Side-chain swaps in a minibinder against a Sphingomonas HPt domain

The target was a Sphingomonas protein containing a histidine-containing phosphotransfer (HPt) domain, a module known for relaying phosphoryl groups in bacterial signalling.

Target sequence: MRNETGLQFRLAQAKEACIERMQGTADWLIATDPSDRDALRQCGHRLVGTLGSFGFGDAARMASALERACDAEPEQVRLAALTLAETLRTLPR

Starting minibinder, 89 residues: MSALKQLMKFLDFLADNGGRISDDGIQILNIYIESSDNPEIKKILKEIKKVVIKTMREEYAFKPPDDKEKEEHKEFIKEKKEKIKKLAQ

In silico complex, binder last:
């Protein structure tokens, strides 16, 4: 890995684009009815991959928590979704 | 953090997550492939990419890997990770 400057620029650019997309996802999580379990489960599943790929380990754990919570009571689903949304809004730049 | 350390951490994520990777993870792999000036490392990363794409496709086709397949994936990535580490020294 010798082309350090170009590599770091491209990784940073991808990371920033990810953070921007996550703001829309956070809005979606806040707005989504907890009865939409399949949509919320799929969101959690996909976000584990995305957040983990960029090294957002704490956020990836919250996404996994949402995915697991989708078989639970609506209050737990809602709490998991809101917790994840807040995490997405505070991702370290 | 050095580019090598970043790549090692990313490959650890790939190993531990059994194909639960998104298009963003593939984008990151492509960035590493295109940025590598070592043809042996580039070849290994492309081998990793092929396996990861296959695993991701199977996951979304409702064929999630069983525990044996997850372990084989983990060992495959770890082996390739060590080869890259040696080549980068």
């Amino acid at each position: 890995m010798r082309n350090e400057t170009g590599l770091q620029f491209r990784l940073a650019q991808a990371k920033e684009a990810c953070i921007e997309r996550m703001q829309g996802t956070a809005d979606w999580l806040i707005a989504t009815d907890p009865s939409d379990r399949d949509a919320l489960r799929q969101c959690g599943h996909r976000l584990v991959g995305t957040l983990g790929s960029f090294g957002f380990g704490d956020a990836a754990r919250m996404a996994s928590a949402l995915e697991r919570a989708c078989d639970a009571e609506p209050e737990q689903v809602r709490l998991a979704a809101l917790t994840l949304a807040e995490t997405l809004r505070t991702l370290p730049r | 953090m050095s580019a090598l350390k970043q790549l090692m951490k990313f490959l650890d994520f790939l190993a531990d997550n059994g194909g639960r990777i998104s298009d963003d993870g593939i984008q990151i792999l492509n960035i590493y492939i295109e940025s590598s000036d070592n043809p042996e490392i580039k070849k290994i990363l492309k081998e990793i990419k092929k396996v990861v794409i296959k695993t991701m496709r199977e996951e979304y086709a409702f064929k999630p890997p069983d525990d044996k397949e997850k372990e084989e994936h983990k060992e495959f990535i770890k082996e390739k990770k060590e080869k890259i580490k040696k080549l980068a020294q």

The site was mostly helical. One part ran from the target's N-terminal loop through Leu7, Gln8, Arg10 and Leu11 to Arg21. The other spanned His45 to Phe54, with Glu67 nearby, and included the small residues Gly49, Thr50, Gly52 and Ser53. The binder met this surface mainly with its first two helices and the loop between them.

All structures and verdicts here came from computational prediction rather than measurement. Each mutant was built on and compared with the template, meaning the best design up to that point.

1. With leucine in place of Phe13 and glutamate in place of Ile31, the predicted association with the target deteriorated sharply. In the binder's first helix, Phe13 had lain across target Gly49, Gly52 and Ser53, whereas leucine met Gly52 and Gly55. In the second helix, Glu31 stayed against target Arg10 and Leu11 and formed a salt bridge to Arg10, but binder Glu34 lost its own bridge to that arginine. Losing the flat ring or putting a charge beside a leucine could each have been costly, and this mutant could not separate them. Neither swap was kept.

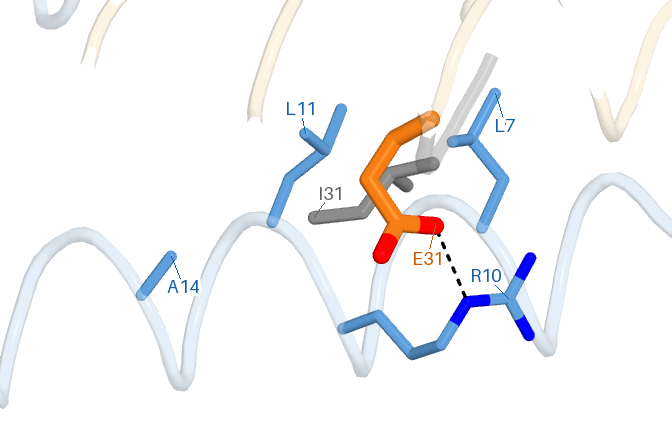
Glutamate in place of Ile31 near target Leu7, Arg10, Leu11 and Ala14, with the old side chain gray, the new one orange and target residues blue. In every panel, a dashed line is a polar contact in that particular model; only those that persist from model to model count as bonds in the text.

2. For aspartate in place of Ala3, the predicted effect on binding was neutral. Near the start of the first helix, alanine had touched target Met1 and made a backbone hydrogen bond to Glu4. Aspartate instead rested on target Leu7 and hydrogen-bonded to Gln8. This looked like an even trade, and the starting design remained the template.

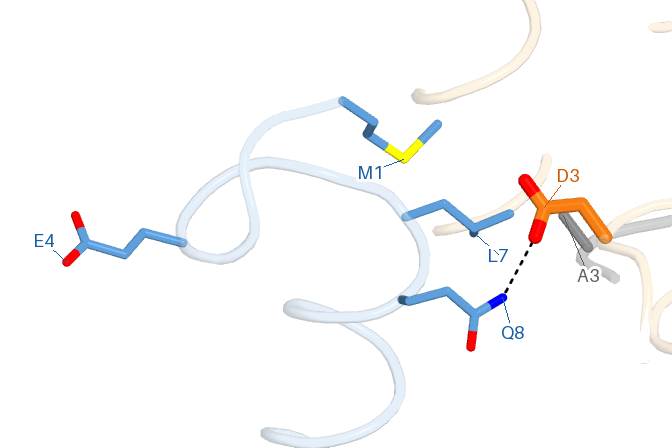
Aspartate in place of Ala3, with target Met1, Glu4, Leu7 and Gln8.

3. Taken together, methionine in place of Gly25 and isoleucine in place of Gln27 appeared binding-neutral in the model. Both sat in the second helix. Gly25 had only grazed target Ser53, and the long methionine reached Gly49, while position 27 stayed at the fringe of target Ala14. Binder Gly19 and Glu59 also gained hydrogen bonds to target His45, but the added contacts brought no clear benefit and the swaps were dropped.

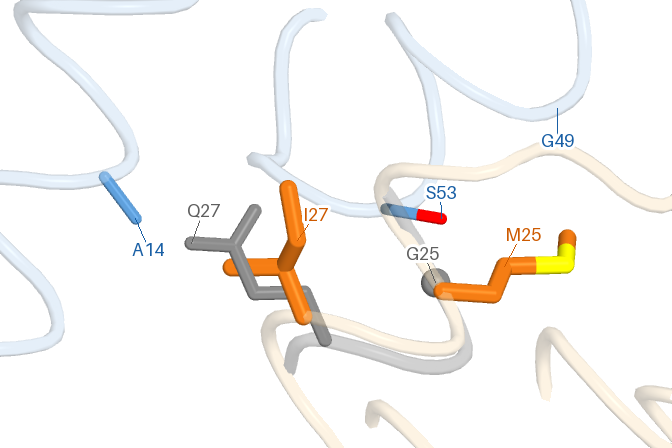
Methionine in place of Gly25 and isoleucine in place of Gln27, with target Ala14, Gly49 and Ser53.

4. With arginine in place of the binder's Leu7 and leucine in place of Glu59, the modelled association weakened. Leu7, in the first helix, had rested against target Met1, and Glu59, in the third, against target His45. Neither replacement held a lasting contact, and binder Ala3 and Tyr32 also came away from target Met1. A loosened nonpolar cluster around that methionine was one plausible cause, though either swap could have contributed. The template stood.

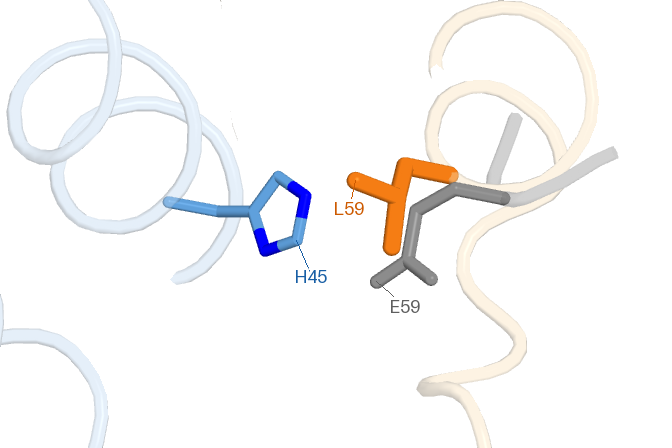
Leucine in place of Glu59, with target His45.

5. For tyrosine in place of Arg20, the predicted effect on binding was favorable. From the loop between the first two helices, arginine had lain against target His45 and Val48 and formed a salt bridge with Glu67. Tyrosine gave up that bridge and settled against His45 and Gly49, suggesting that a rigid ring suited this shallow surface better than a flexible charged chain. Other shifts may have helped, including a salt bridge from binder Asp23 to target Arg46 and a hydrogen bond from binder Glu59 to target His45. This mutant became the template.

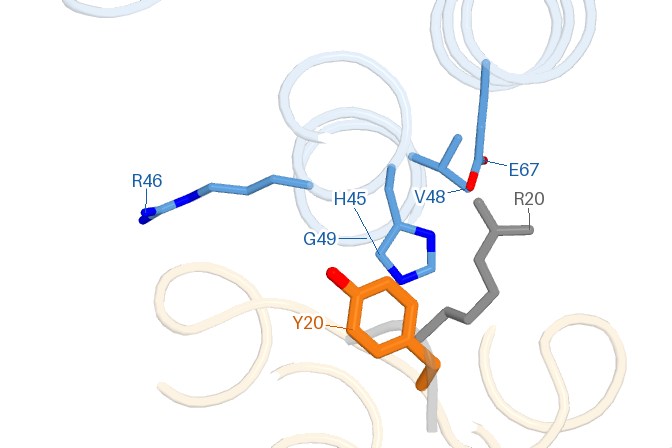
Tyrosine in place of Arg20, with target His45, Arg46, Val48, Gly49 and Glu67.

6. Taken on its own, histidine in place of Ser35 appeared to leave predicted binding unchanged. At the end of the second helix, serine had touched target Leu7, and the larger imidazole extended this to Gly6 and Arg10. Covering more of the rim seemed to add little, so serine stayed.

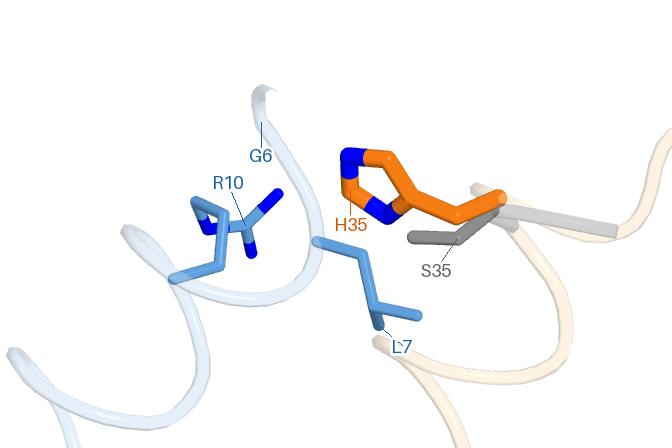
Histidine in place of Ser35, with target Gly6, Leu7 and Arg10.

7. With leucine in place of Phe13 as the only swap, the computed association deteriorated greatly. In this template the ring had covered target Val48, Gly52 and Ser53, but leucine merely brushed the last two. Binder Tyr20 also lost touch with target Gly49. Glycine leaves a helix's backbone exposed, and a broad aromatic face probably fitted there in a way that a branched chain could not. The swap was rejected, and the result suggested that it could have explained much of the loss in mutant 1.

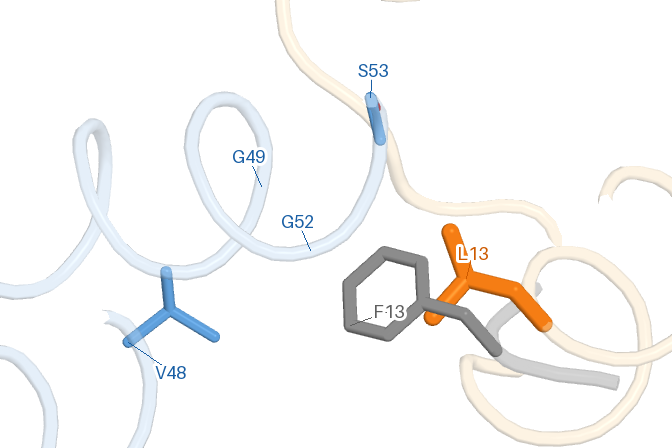
Leucine in place of Phe13, with target Val48, Gly49, Gly52 and Ser53.

8. For glutamine in place of Phe13, the expected effect on binding was unfavorable. Glutamine stayed against target Gly52 and hydrogen-bonded to its backbone, but gave up the ring's packing against Val48 and Ser53. That bond may explain why the penalty was smaller than with leucine, yet it apparently could not replace the aromatic surface. Phe13 was retained.

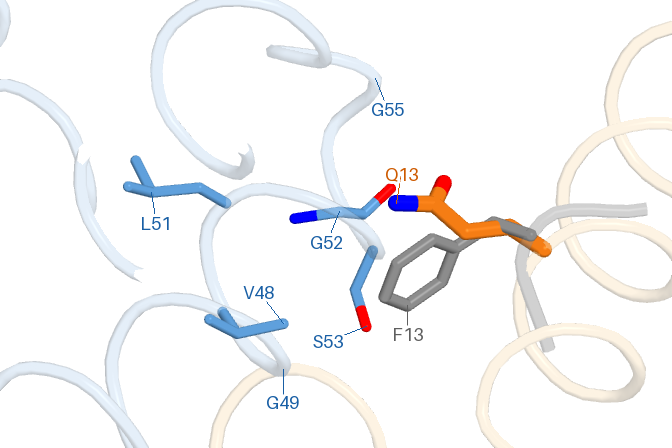
Glutamine in place of Phe13, with target Val48, Gly49, Leu51, Gly52, Ser53 and Gly55.

9. By itself, histidine in place of the binder's Met1 appeared binding-neutral in the prediction. The terminal methionine had only skimmed target Glu4 and Gln8, and histidine was similarly marginal at Glu4. There was probably little interaction to lose, and the template did not change.

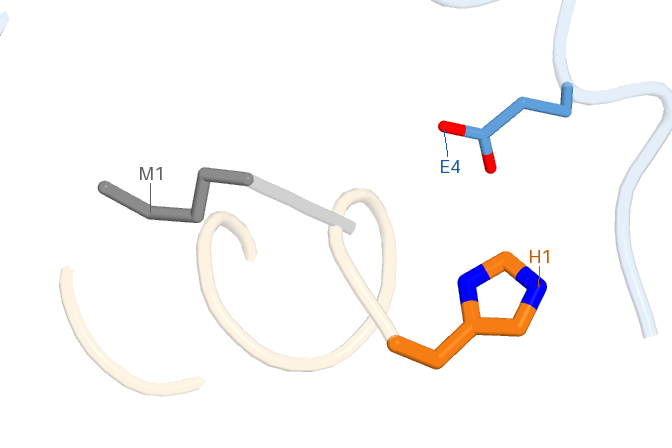
Histidine in place of binder Met1 near target Glu4, with the old binder laid onto the new pose.

10. With asparagine in place of Ser22 and threonine in place of Gly25, the predicted association improved. In the binder's loop, Ser22 had contacted target Gly49 and hydrogen-bonded to both the side chain and backbone of Thr50. Asparagine kept the Gly49 contact and a bond to Thr50 while reaching the backbone of target Arg46. Thr25 hydrogen-bonded to target Ser53, which glycine had scarcely reached, and the backbone of binder Gly19 gained a bond to target His45. Short polar side chains seemed well matched to these hydroxyls and accessible backbone groups, although neither swap was tested alone. Both joined Tyr20 in the new template.

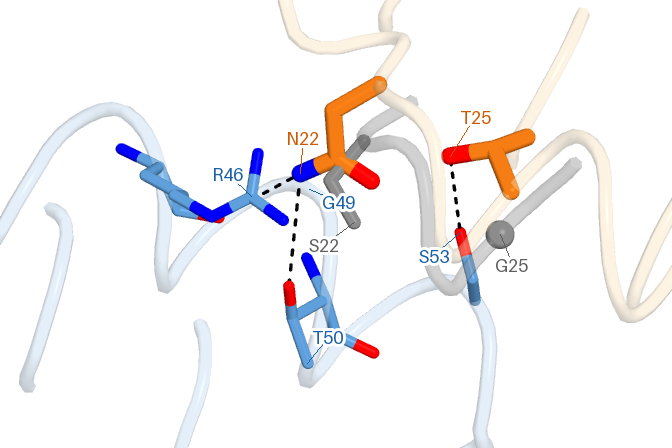
Asparagine in place of Ser22 and threonine in place of Gly25, with target Arg46, Gly49, Thr50 and Ser53.

11. For leucine in place of Pro65, the computed effect on binding was neutral. Neither residue made a persistent target contact from this binder loop. Removing a proline can loosen a backbone, but any such change did not seem to matter to the interface. The swap was not carried forward.

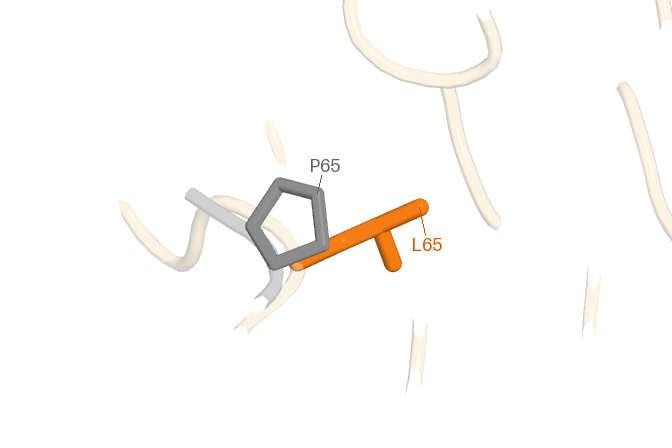
Leucine in place of Pro65, with no target residue close enough to be drawn.

12. Taken alone on the updated template, histidine in place of Ser35 appeared neutral for predicted binding. It again spread from target Leu7 to Gly6 and Arg10. This time binder Glu34 lost its salt bridge to target Arg10, while binder Met1 gained a backbone hydrogen bond to target Gln8. Gains and losses may have cancelled, and Ser35 was kept.

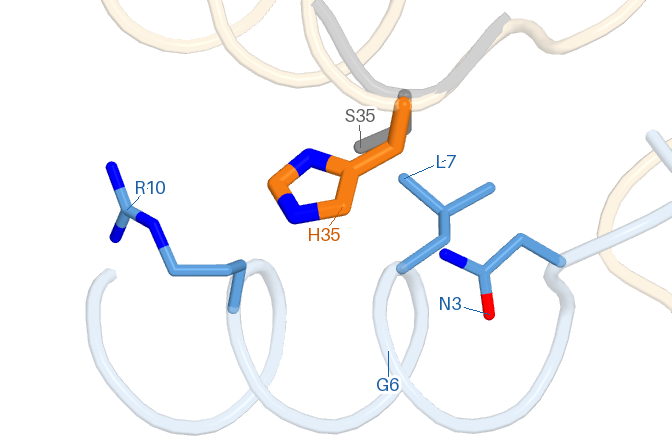
Histidine in place of Ser35, with target Asn3, Gly6, Leu7 and Arg10.

13. With histidine in place of Ser35 and tyrosine in place of Glu69, the modelled association held. Histidine made the same wider contact with target Gly6, Leu7 and Arg10, while position 69, in the binder's fourth helix, had no stable hold on the target in either form. The binder's Glu34 bridge survived here, which argued against its loss having hidden a benefit in mutant 12. Neither swap was adopted.

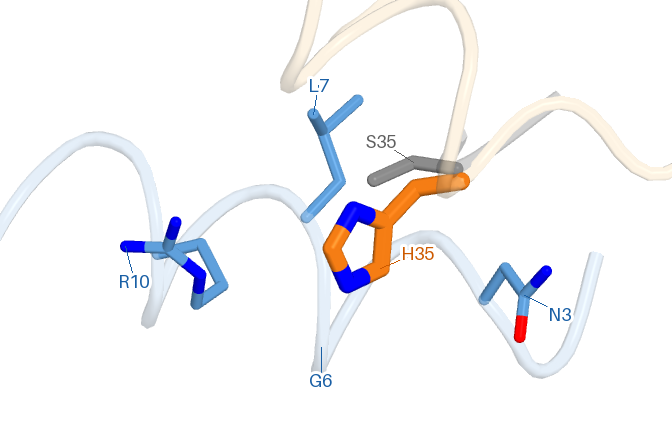
Histidine in place of Ser35 in the double mutant, with target Asn3, Gly6, Leu7 and Arg10.

14. For aspartate in place of Ala3 along with valine in place of Ile77, the predicted effect on binding was neutral. Position 3 again exchanged target Met1 and Glu4 for contact with Leu7 and a hydrogen bond to Gln8. Position 77, in the fourth helix, stayed out of the interface, where losing a methyl group seemed tolerable. The template was unchanged.

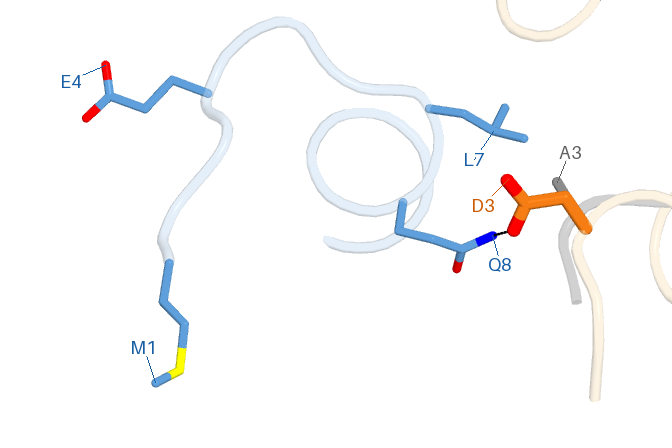
Aspartate in place of Ala3 in the double mutant, with target Met1, Glu4, Leu7 and Gln8.

15. On its own, leucine in place of Gln27 appeared binding-neutral in the model. Both side chains only grazed target Ala14 and Phe54. As with isoleucine in mutant 3, the nonpolar group probably sat too far from that patch to be usefully buried. Gln27 stayed.

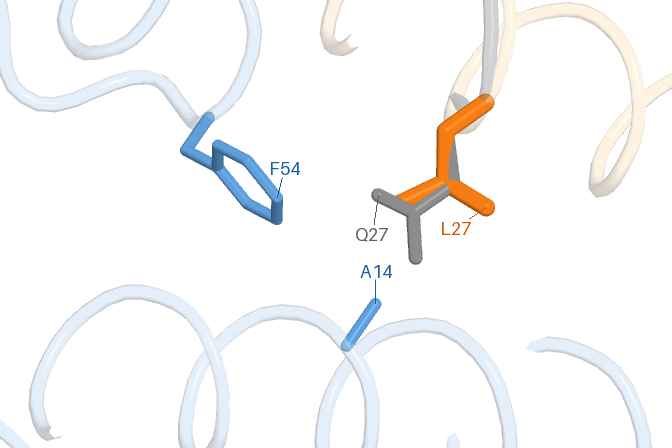
Leucine in place of Gln27, with target Ala14 and Phe54.

16. With aspartate in place of Ala3 and no accompanying swap, the predicted association held steady. Contacts moved from target Met1 and Glu4 to Leu7 and Gln8 once more. The same result in different backgrounds suggested that either small residue served about equally well, and alanine was retained.

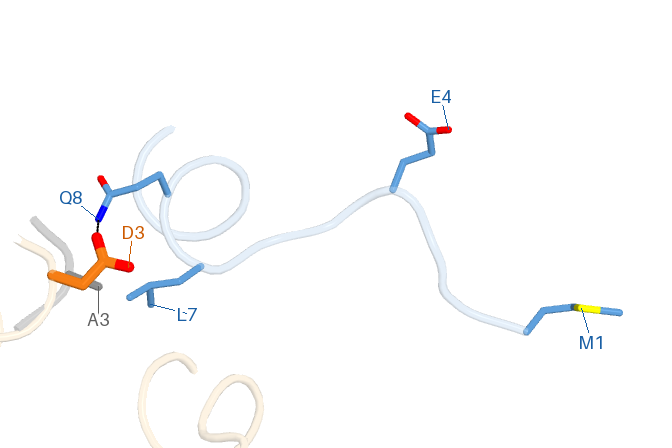
Aspartate in place of Ala3, beside target Met1, Glu4, Leu7 and Gln8.

17. For lysine in place of Asp37, the expected effect on binding was neutral. In the loop after the second helix, aspartate had leaned on target Arg2 without forming a salt bridge, and lysine leaned on Asn3 instead. Tolerance of a full charge reversal implied that charge pairing mattered little at this edge. The swap was set aside.

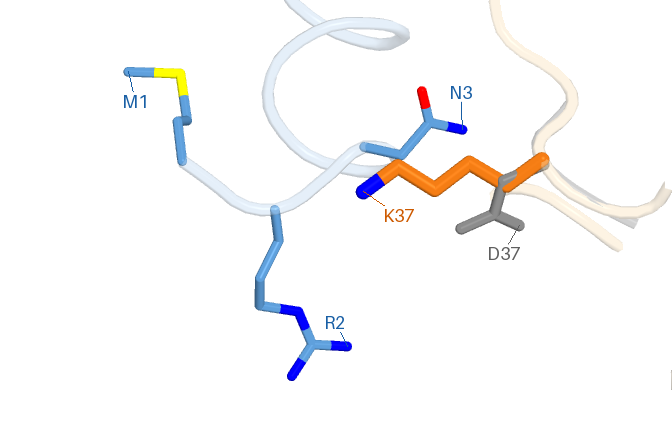
Lysine in place of Asp37, with target Met1, Arg2 and Asn3.

18. Taken together, tyrosine in place of Phe13 and leucine in place of Ile31 appeared to disfavor binding in the prediction. Tyrosine still covered target Gly52 and Ser53, but traded packing against Gly49 for hydrogen bonds to the backbone of Val48 and Gly49. Leu31 kept isoleucine's contacts with target Arg10 and Leu11, although binder Ile28 came away from Leu11. The cost of burying a hydroxyl, or altered packing around target Leu11, might have been responsible, but the contacts did not settle it. Both swaps were discarded.

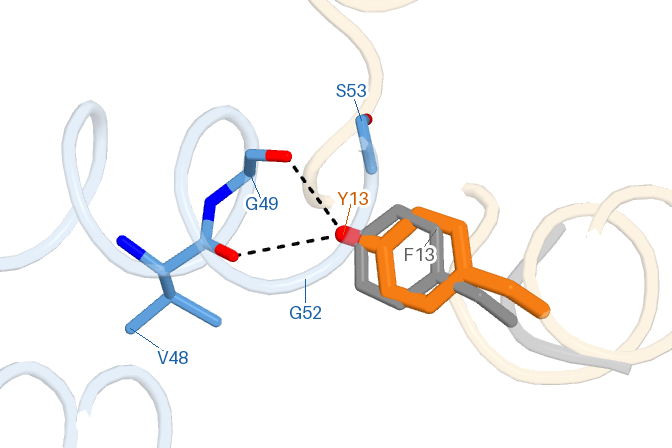
Tyrosine in place of Phe13, with target Val48, Gly49, Gly52 and Ser53.

19. With valine in place of Ile28, the computed association held. From the second helix, isoleucine had spanned target Leu11, Ser53 and Phe54. The shorter valine lost Leu11 but kept the others, suggesting that this extra reach was dispensable and unlikely by itself to explain mutant 18. The template kept Ile28.

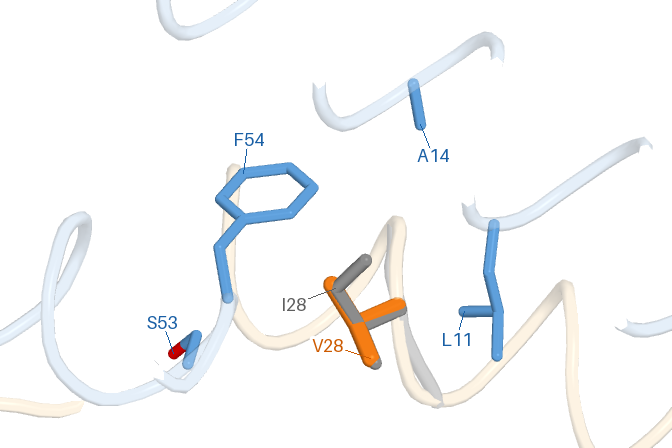
Valine in place of Ile28, with target Leu11, Ala14, Ser53 and Phe54.

The best design overall was mutant 10, carrying tyrosine in place of Arg20, asparagine in place of Ser22 and threonine in place of Gly25. It was predicted to bind far better than the starting design, and its interface was modelled with confidence.

Final sequence: MSALKQLMKFLDFLADNGGYINDDTIQILNIYIESSDNPEIKKILKEIKKVVIKTMREEYAFKPPDDKEKEEHKEFIKEKKEKIKKLAQ

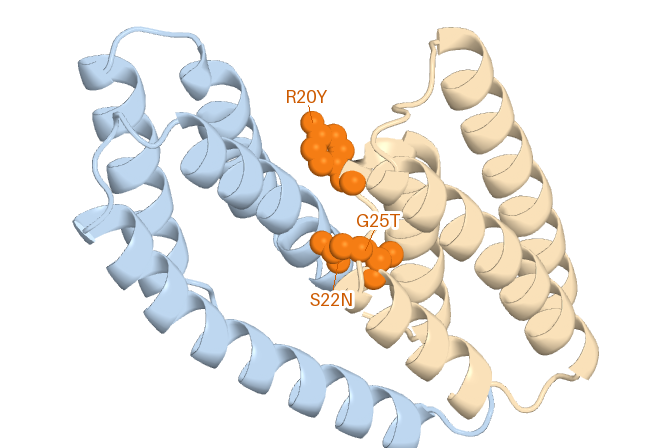
The whole final complex, with the target pale blue, the binder pale orange and the changed side chains of binder Tyr20, Asn22 and Thr25 as orange spheres.

What the predictions favored most was a close fit to the target helix from His45 to Phe54. That meant phenylalanine at binder position 13 over target Gly49, Gly52 and Ser53, and tyrosine rather than arginine at position 20, where it ended up against target His45 and Val48 with a hydrogen bond to Glu67. They also favored short hydrogen-bonding side chains at binder positions 22 and 25, with asparagine and threonine supported only as a pair.

Around that center, the final model placed the binder's Ile28, Ile31 and Tyr32 over the nonpolar patch of target Leu7, Leu11 and Phe54, with valine tolerated at position 28. Binder Asp24 paired with target Arg21 and Arg46, and binder Glu34 with target Arg10, though neither acid was ever swapped to test its worth. The swaps at binder positions 1, 3, 27, 35 and 37, and those away from the interface, offered no clear predicted gain.

The clearest thing to avoid was losing the binder's Phe13 ring, especially to leucine. Tyrosine at 13, glutamate or leucine at 31, arginine at 7 and leucine at 59 occurred only in unfavorable double mutants, so their individual costs remained uncertain. Overall, the predictions favored aromatic packing and compact polar groups against the target's glycine-bearing helix over extra contacts at the rim.